The target is a bacterial DUF433 domain-containing protein, or possibly one domain of it, with this sequence: MSRPPRILRKPGVCGGDACVRGTRIPVWTLVRMRQLGVPEAEILRSYPSLRAADLAHAWTYAEAHREQIEQAIRENEEDE

Its binding site is mostly helical and mixes nonpolar side chains with charged ones. The binder is a nanobody (VHH) that starts as: QLQLVESGGGLVQAGGSMRLSCAASRNTDLFIVGWHRQAPGKQRELVAKIKYASTEYADSVKGRFTISRDNTKNTVYLQMNSLKVEDTAVYYCAASRLRGDGEYWGQGTQVTVSS

Predicted starting complex, target first:
Amino acid sequence: MSRPPRILRKPGVCGGDACVRGTRIPVWTLVRMRQLGVPEAEILRSYPSLRAADLAHAWTYAEAHREQIEQAIRENEEDE
Amino acid sequence: QLQLVESGGGLVQAGGSMRLSCAASRNTDLFIVGWHRQAPGKQRELVAKIKYASTEYADSVKGRFTISRDNTKNTVYLQMNSLKVEDTAVYYCAASRLRGDGEYWGQGTQVTVSS
């Protein structure tokens, strides 16, 4: 019961975005790569600190927090 | 907006090495980032590009140049080894989104390889 979650959302970490524990990789970035058709193997090669289990947790988190993740993606694209 | 600034160019002897840096004003994880070069009187050509972990190189530089990305610093590098006089050019960093909208270019950095 003391094991910390794989996906964390804390103020001051990743700009407040949910990210993979122990990294500064936001879940929304991983979700967007998946939406754009990037295979998981390529995502894992892009981020050596990630394991396949981290991606599985990121997907589960995104399904549970769909609007939060979609909003983060929209905000990033509006920064154009 | 995405702003790109190249650095690291200069004068180097043939056979030498040089590393170029492309500093971005924000994270480029969702961009294709590439190095292009233009020698006097020639068309600009792609030298190397990086898309996530995948890299691609022009035949003329394979085995000598390596593109890499450090997303913690929003920086893409071009390590150039075994330089030849033919590598003399202005080197530009460019980035585009995966969806194809918009291209962003730096102002370039001169690389001069002397014999």
């Amino acid at each position: 019961m003391s094991r910390p979650p794989r996906i964390l959302r804390k103020p001051g970490v990743c700009g407040g975005d949910a990210c993979v524990r122990g990294t500064r990789i936001p879940v929304w970035t991983l979700v967007r790569m998946r939406q754009l058709g990037v295979p998981e193997a390529e995502i894992l090669r892009s981020y050596p600190s990630l394991r396949a289990a981290d991606l599985a947790h990121a997907w589960t988190y995104a399904e549970a927090h769909r609007e939060q993740i979609e909003q983060a993606i929209r905000e990033n694209e509006e920064d154009e | 907006q995405l702003q790109l600034v190249e650095s690291g160019g200069g004068l180097v002897q043939a056979g030498g090495s040089m590393r170029l840096s492309c500093a971005a004003s924000r994270n480029t994880d969702l961009f294709i980032v590439g190095w292009h070069r233009q020698a006097p009187g020639k068309q600009r050509e792609l030298v190397a590009k990086i898309k996530y972990a995948s890299t691609e190189y022009a035949d003329s530089v394979k085995g000598r140049f390596t593109i890499s990305r450090d997303n913690t610093k929003n920086t893409v590098y071009l390590q150039m080894n075994s330089l030849k006089v033919e590598d003399t050019a202005v080197y530009y960093c460019a980035a585009s989104r995966l969806r194809g909208d918009g291209e962003y270019w730096g102002q370039g950095t001169q690389v001069t390889v002397s014999s």

Numbering is sequential along each chain and follows no antibody scheme. Initially, binder loop CDR1 meets target W28, T29, R32, M33, Y47 and D79; CDR2 meets target M33, V38, E42, R45 and S46; and CDR3 meets target L36, E77 and E80. Every structure and binding outcome here is computed, not measured. Each variant is compared with the reference, the best design so far.

Identify the impact of S54L on predicted binding strength.

Result: Predicted binding strength decreases. Binder S54, in CDR2, hydrogen-bonds to target E42. Leucine has no hydroxyl to offer that carboxylate, which may explain the loss, although the variant cannot be placed reliably on the target. The starting design remains the reference.

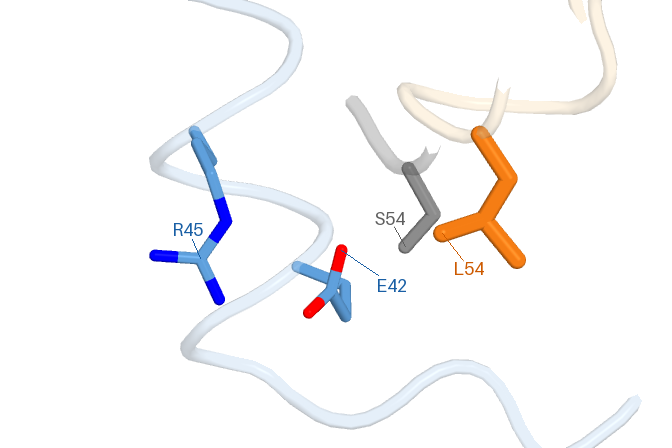
S54L near target E42 and R45, with the old side chain gray, the new one orange and target residues blue. The close-ups each come from a single predicted structure, whose polar contacts are dashed; the discussion ignores those that don't recur across predictions.

Should Y52F be avoided?

Result: No, it boosts predicted binding. At this CDR2 position, either ring rests against target M33, V38 and E42. With phenylalanine, binder A53 and S54 also gain backbone hydrogen bonds to target E42. Removing the hydroxyl may suit the partly nonpolar patch and let the loop settle. Y52F is carried forward in the new reference.

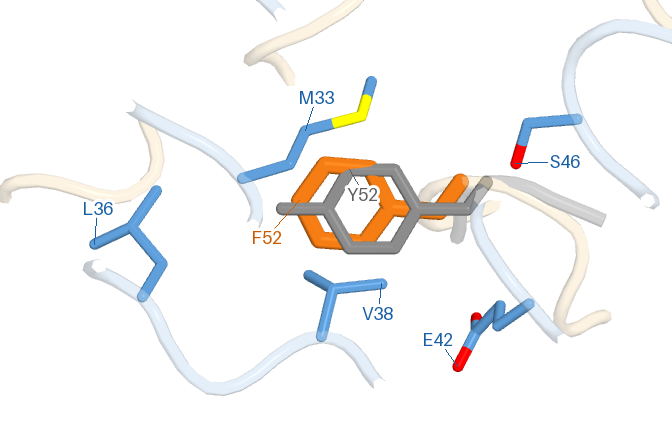
Y52F beside target M33, L36, V38, E42 and S46.

Sort S54Y into one of three bins: stronger binder, weaker binder, or no change.

Result: Weaker binder, as modelled. Serine's hydrogen bonds to target E42 give way to a glancing contact, and binder A53 loses its backbone bond to the same residue. Tyrosine has a hydroxyl too, but probably holds it too far out.

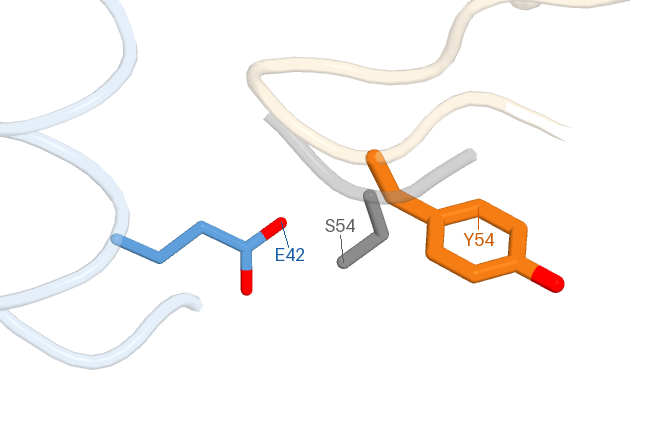
S54Y beside target E42.

Is binding to the target diminished in the L30I variant?

Result: Yes, predicted binding is greatly diminished. Binder L30, in CDR1, nestles among target W28, T29, R32 and M33, whereas the variant has no dependable pose. Isoleucine is similarly nonpolar but branches nearer the backbone, suggesting that this helical surface selects for shape.

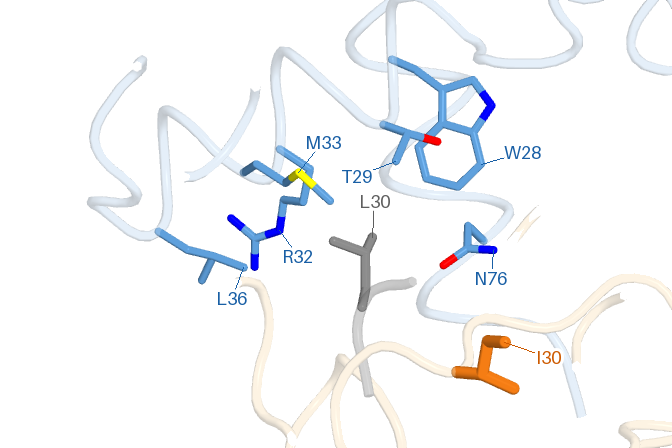
L30I laid onto the earlier design's pose, with target W28, T29, R32, M33, L36 and N76.

Does the R99S variant lose affinity for the target?

Result: No, predicted affinity is roughly preserved. In CDR3, a salt bridge to target E77 becomes a hydrogen bond. Binder Y104 gains a hydrogen bond to target D79, while binder A53 and S54 lose their backbone bonds to target E42. These changes may offset one another, and the reference keeps R99.

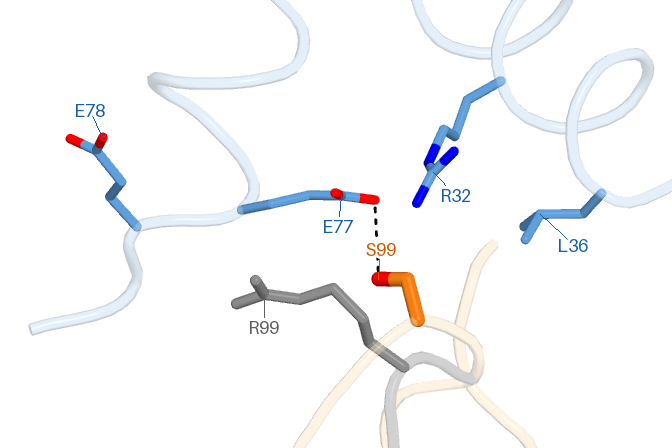
R99S near target R32, L36, E77 and E78.

Pick the right word for the D29Y variant's binding: stronger or weaker?

Result: Weaker, by a large predicted margin. Binder D29, in CDR1, lies against target Y47 and hydrogen-bonds to it. A bulky ring may not fit where the short carboxylate does, but the variant's placement is too uncertain to show this.

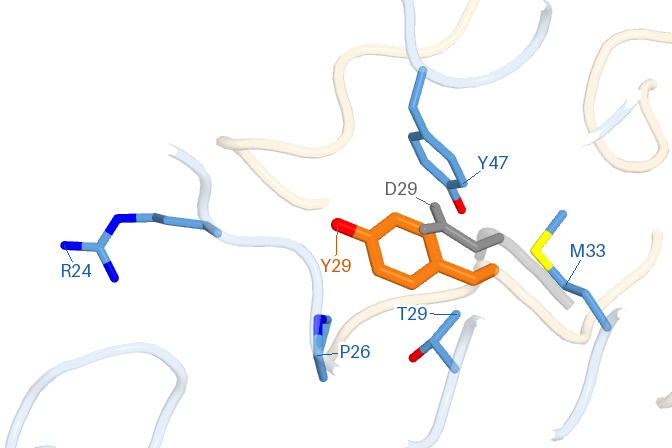
D29Y near target R24, P26, T29, M33 and Y47.

What does D29L do to binding strength?

Result: Computed binding strength decreases. Leucine touches target T29 and Y47, but its side chain cannot hydrogen-bond. The salt bridge from binder R26 to target D79 also goes, as do F52's packing and A53's backbone bond with target E42. Nonpolar contact seems a poor replacement for aspartate's polar one.

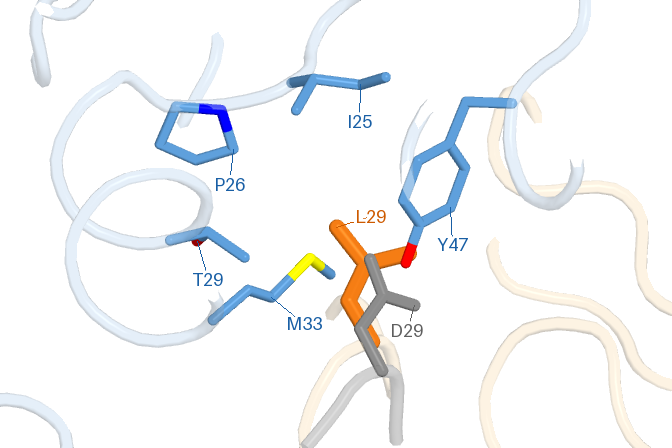
D29L near target I25, P26, T29, M33 and Y47.

Should R99H be avoided?

Result: Not necessarily; it is predicted to be about neutral. Histidine leans on target L36 in place of arginine's salt bridge to target E77, and binder A53 and S54 lose their backbone bonds to target E42. The salt bridge again looks dispensable, and the reference is unchanged.

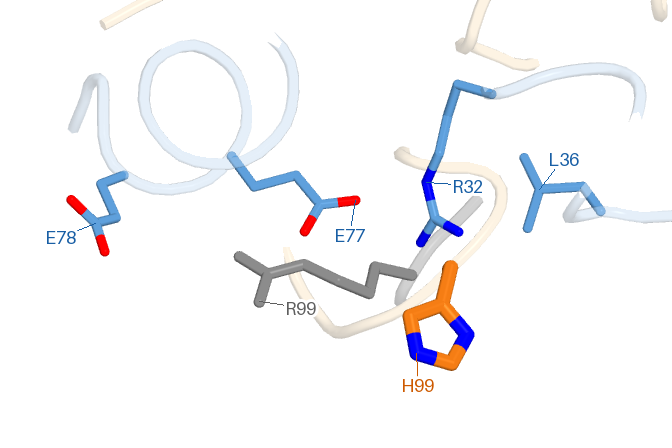
R99H near target R32, L36, E77 and E78.

Where does D29E belong: stronger binder, weaker binder, or no change?

Result: Weaker binder, by prediction. Glutamate keeps the hydrogen bond and packing with target Y47, and binder R26 gains a bond to the backbone of target N76. However, binder L30 leaves target M33, and the CDR2 backbone bonds to target E42 disappear. Since the charge is the same, the extra methylene probably disturbs the fit.

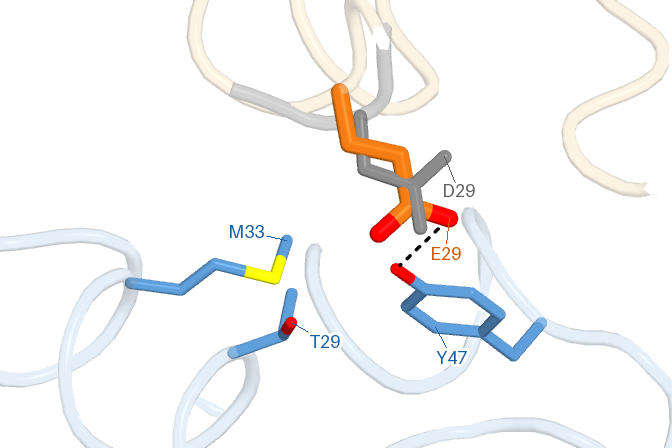
D29E beside target T29, M33 and Y47.

Is binding diminished in the L98V variant?

Result: No; predicted binding is enhanced. Both side chains only graze target L36 from CDR3, but neighbouring binder R97 gains a hydrogen bond to the backbone of target N76. The smaller valine may help by changing how the loop sits. L98V joins Y52F in the reference.

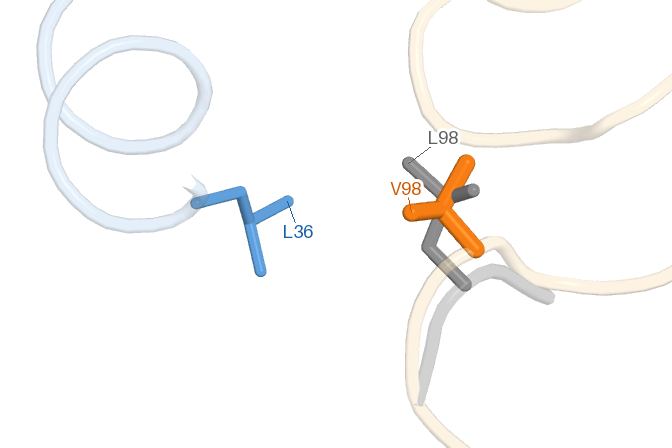
L98V beside target L36.

Does the T55P variant lose affinity for the target?

Result: No, it gains predicted affinity. Neither residue makes lasting contact with the target, so the contacts do not explain the gain. Proline restricts the backbone and might steady CDR2 in a useful shape. The reference becomes Y52F/T55P/L98V.

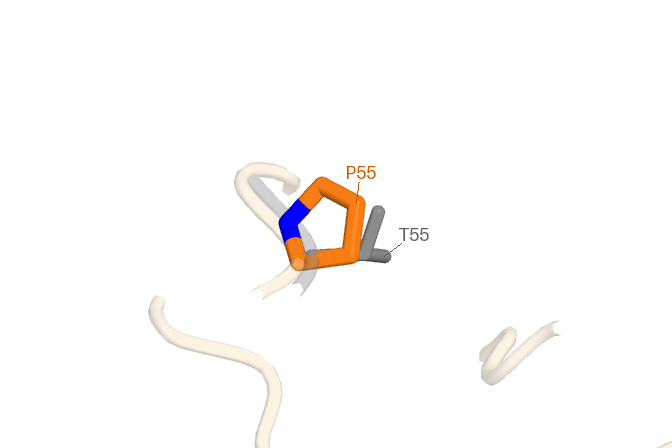
T55P, with no target residue close enough to be drawn.

Is the S54T variant's binding stronger or weaker?

Result: Neither; it is computed to be about equal. Threonine preserves serine's side-chain and backbone hydrogen bonds to target E42. Set beside the leucine and tyrosine variants, this suggests that the position needs a hydroxyl close to the backbone. The reference keeps S54.

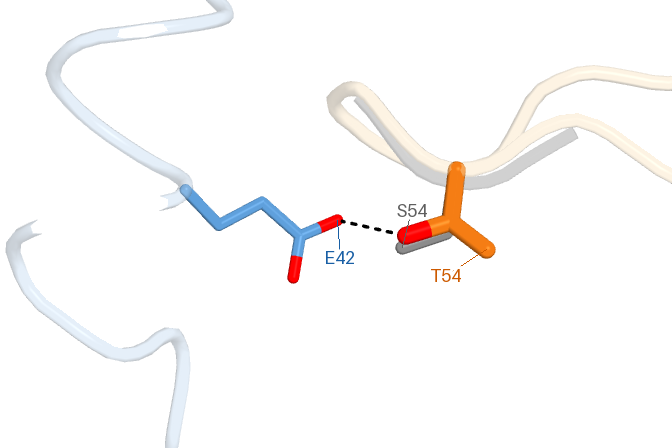
S54T beside target E42.

Identify the impact of R97K on binding strength.

Result: Predicted binding strength is essentially unaffected. Arginine's hydrogen bond from CDR3 to the backbone of target N76 is exchanged for lysine's packing and salt bridge with target E80. Either positive side chain apparently finds a comparable partner near the target's acidic end. R97 stays.

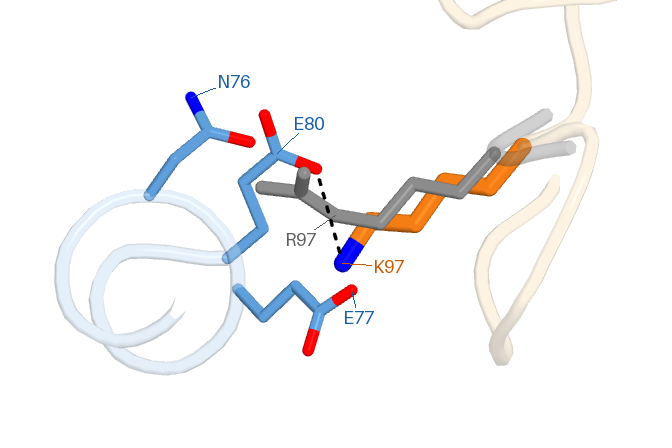
R97K near target N76, E77 and E80.

Should A53K be avoided?

Result: Yes, predicted binding drops sharply. Binder A53, in CDR2, tucks against target E42 and R45. Lysine keeps the backbone bond to E42 and touches target E42 and S46, but forms no salt bridge. Binder S54 loses its hydrogen bonds to E42, and binder F52 trades E42 for target L36. The long side chain seems to dislodge its neighbours.

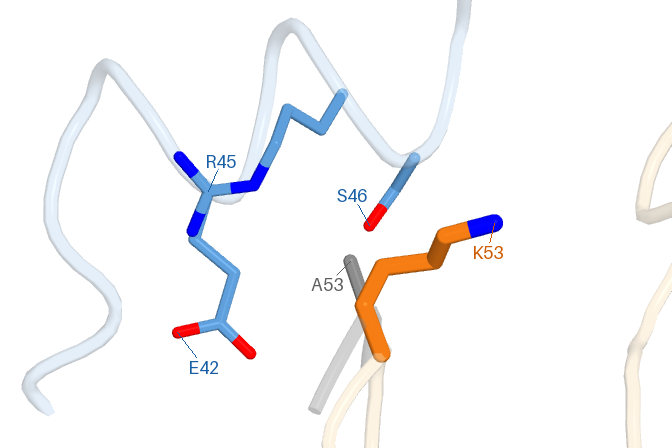
A53K beside target E42, R45 and S46.

Sort R99F: stronger binder, weaker binder, or no change?

Result: Weaker binder, as computed. In the current reference, binder R99 rests on target L36, near the like charge of target R32. Phenylalanine removes that pairing and contacts target L36 and E77, while binder A53 loses its packing with target E42. The cause is unclear, but as serine and histidine are tolerated, these charged surroundings may prefer a polar residue.

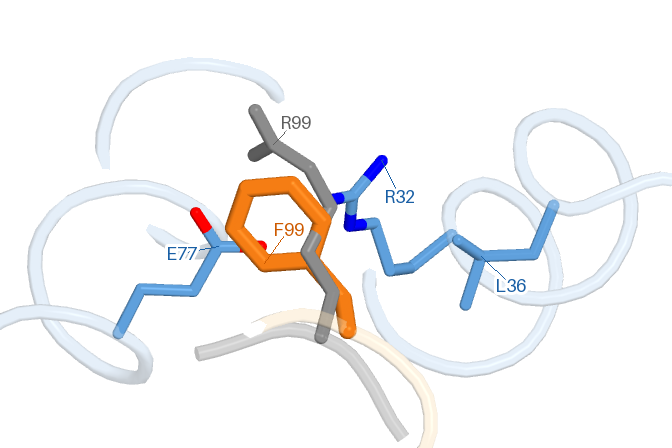
R99F near target R32, L36 and E77.

Is binding to the target diminished in the K51G variant?

Result: Yes, the predicted loss is large. Binder K51, in CDR2, only brushes target E42, and the glycine variant yields no trustworthy pose. So light a contact hardly explains the drop. Glycine may loosen the loop, or the positive charge may matter near E42.

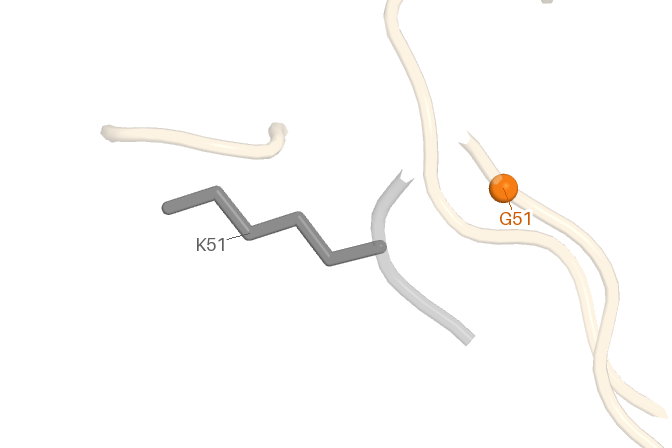
K51G, with no target residue near enough to be shown.

Does the A53E variant lose affinity?

Result: Yes, predicted affinity falls. The binder shifts, and position 53 leaves target E42 and R45 to touch target Y47 and bond backbone to backbone with target S46. Binder D29 abandons Y47 for a hydrogen bond to target T29, and binder F52 loses target V38. New packing of binder N27 on target W28 and binder K51 on target E42 apparently cannot compensate. With either charge disfavored at 53, size is the likelier problem.

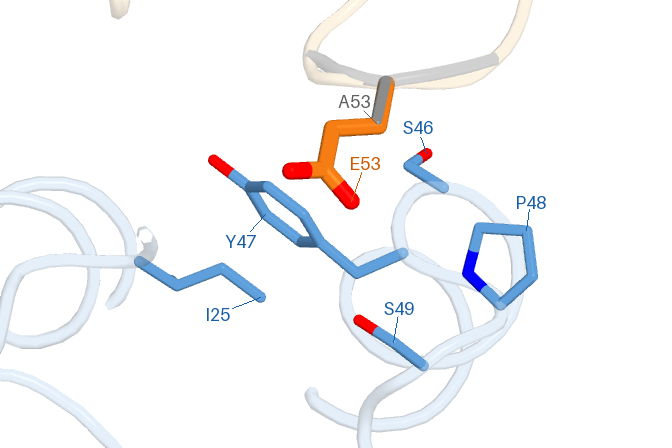
A53E with the old binder laid onto the new pose, near target I25, S46, Y47, P48 and S49.

Which word fits the D29W variant's binding: stronger or weaker?

Result: Weaker, and greatly so in the prediction. Tryptophan lies against target T29 and Y47 without aspartate's hydrogen bond. Binder L30 loses target M33, and binder S54 loses its backbone bond to target E42. As with tyrosine, the ring is probably too bulky here.

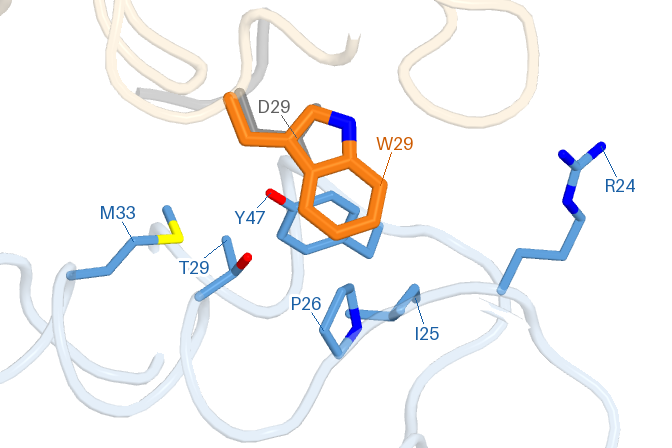
D29W near target R24, I25, P26, T29, M33 and Y47.

How does L30E affect binding strength?

Result: Predicted binding strength decreases steeply. Leucine fits against target W28, T29, R32 and M33, but no reliable arrangement emerges for glutamate. Burying a carboxylate beside tryptophan and methionine is probably costly, even with target R32 nearby.

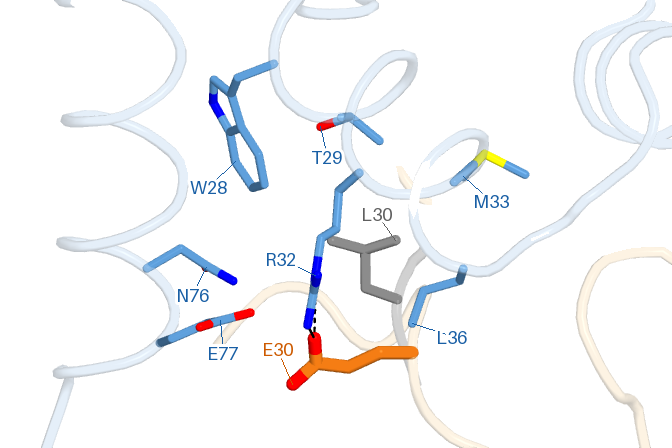
L30E near target W28, T29, R32, M33, L36, N76 and E77.

The best design overall is Y52F/T55P/L98V. It is predicted to bind far better than the start, with moderate confidence in its modelled interface. Its sequence is: QLQLVESGGGLVQAGGSMRLSCAASRNTDLFIVGWHRQAPGKQRELVAKIKFASPEYADSVKGRFTISRDNTKNTVYLQMNSLKVEDTAVYYCAASRVRGDGEYWGQGTQVTVSS

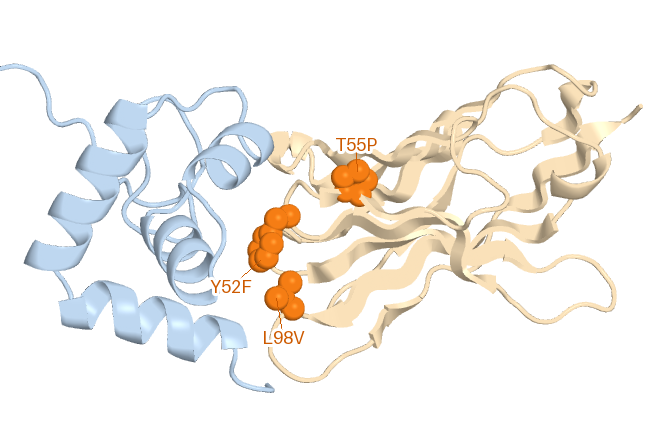
The whole final complex, with the target pale blue, the binder pale orange and the Y52F/T55P/L98V side chains as orange spheres.

For this target, the predictions favor an interface carried by CDR1 and CDR2. In CDR1, they favor a short aspartate at binder position 29 to hydrogen-bond with target Y47, and leucine at 30 to fit target W28, T29, R32 and M33. In CDR2, they favor phenylalanine at 52 against target M33, V38 and E42, a small alanine at 53, and serine or threonine at 54 to hydrogen-bond with E42. Lysine at 51 and proline at 55 are preferred despite little or no direct contact, perhaps because they support the loop.

CDR3 appears more tolerant. Valine is favored over leucine at 98, beside target L36, while arginine or lysine serves at 97, and arginine, serine or histidine at 99. The predictions argue against larger residues at 29 or 53, isoleucine or glutamate at 30, glycine at 51, bulky residues at 54 and phenylalanine at 99.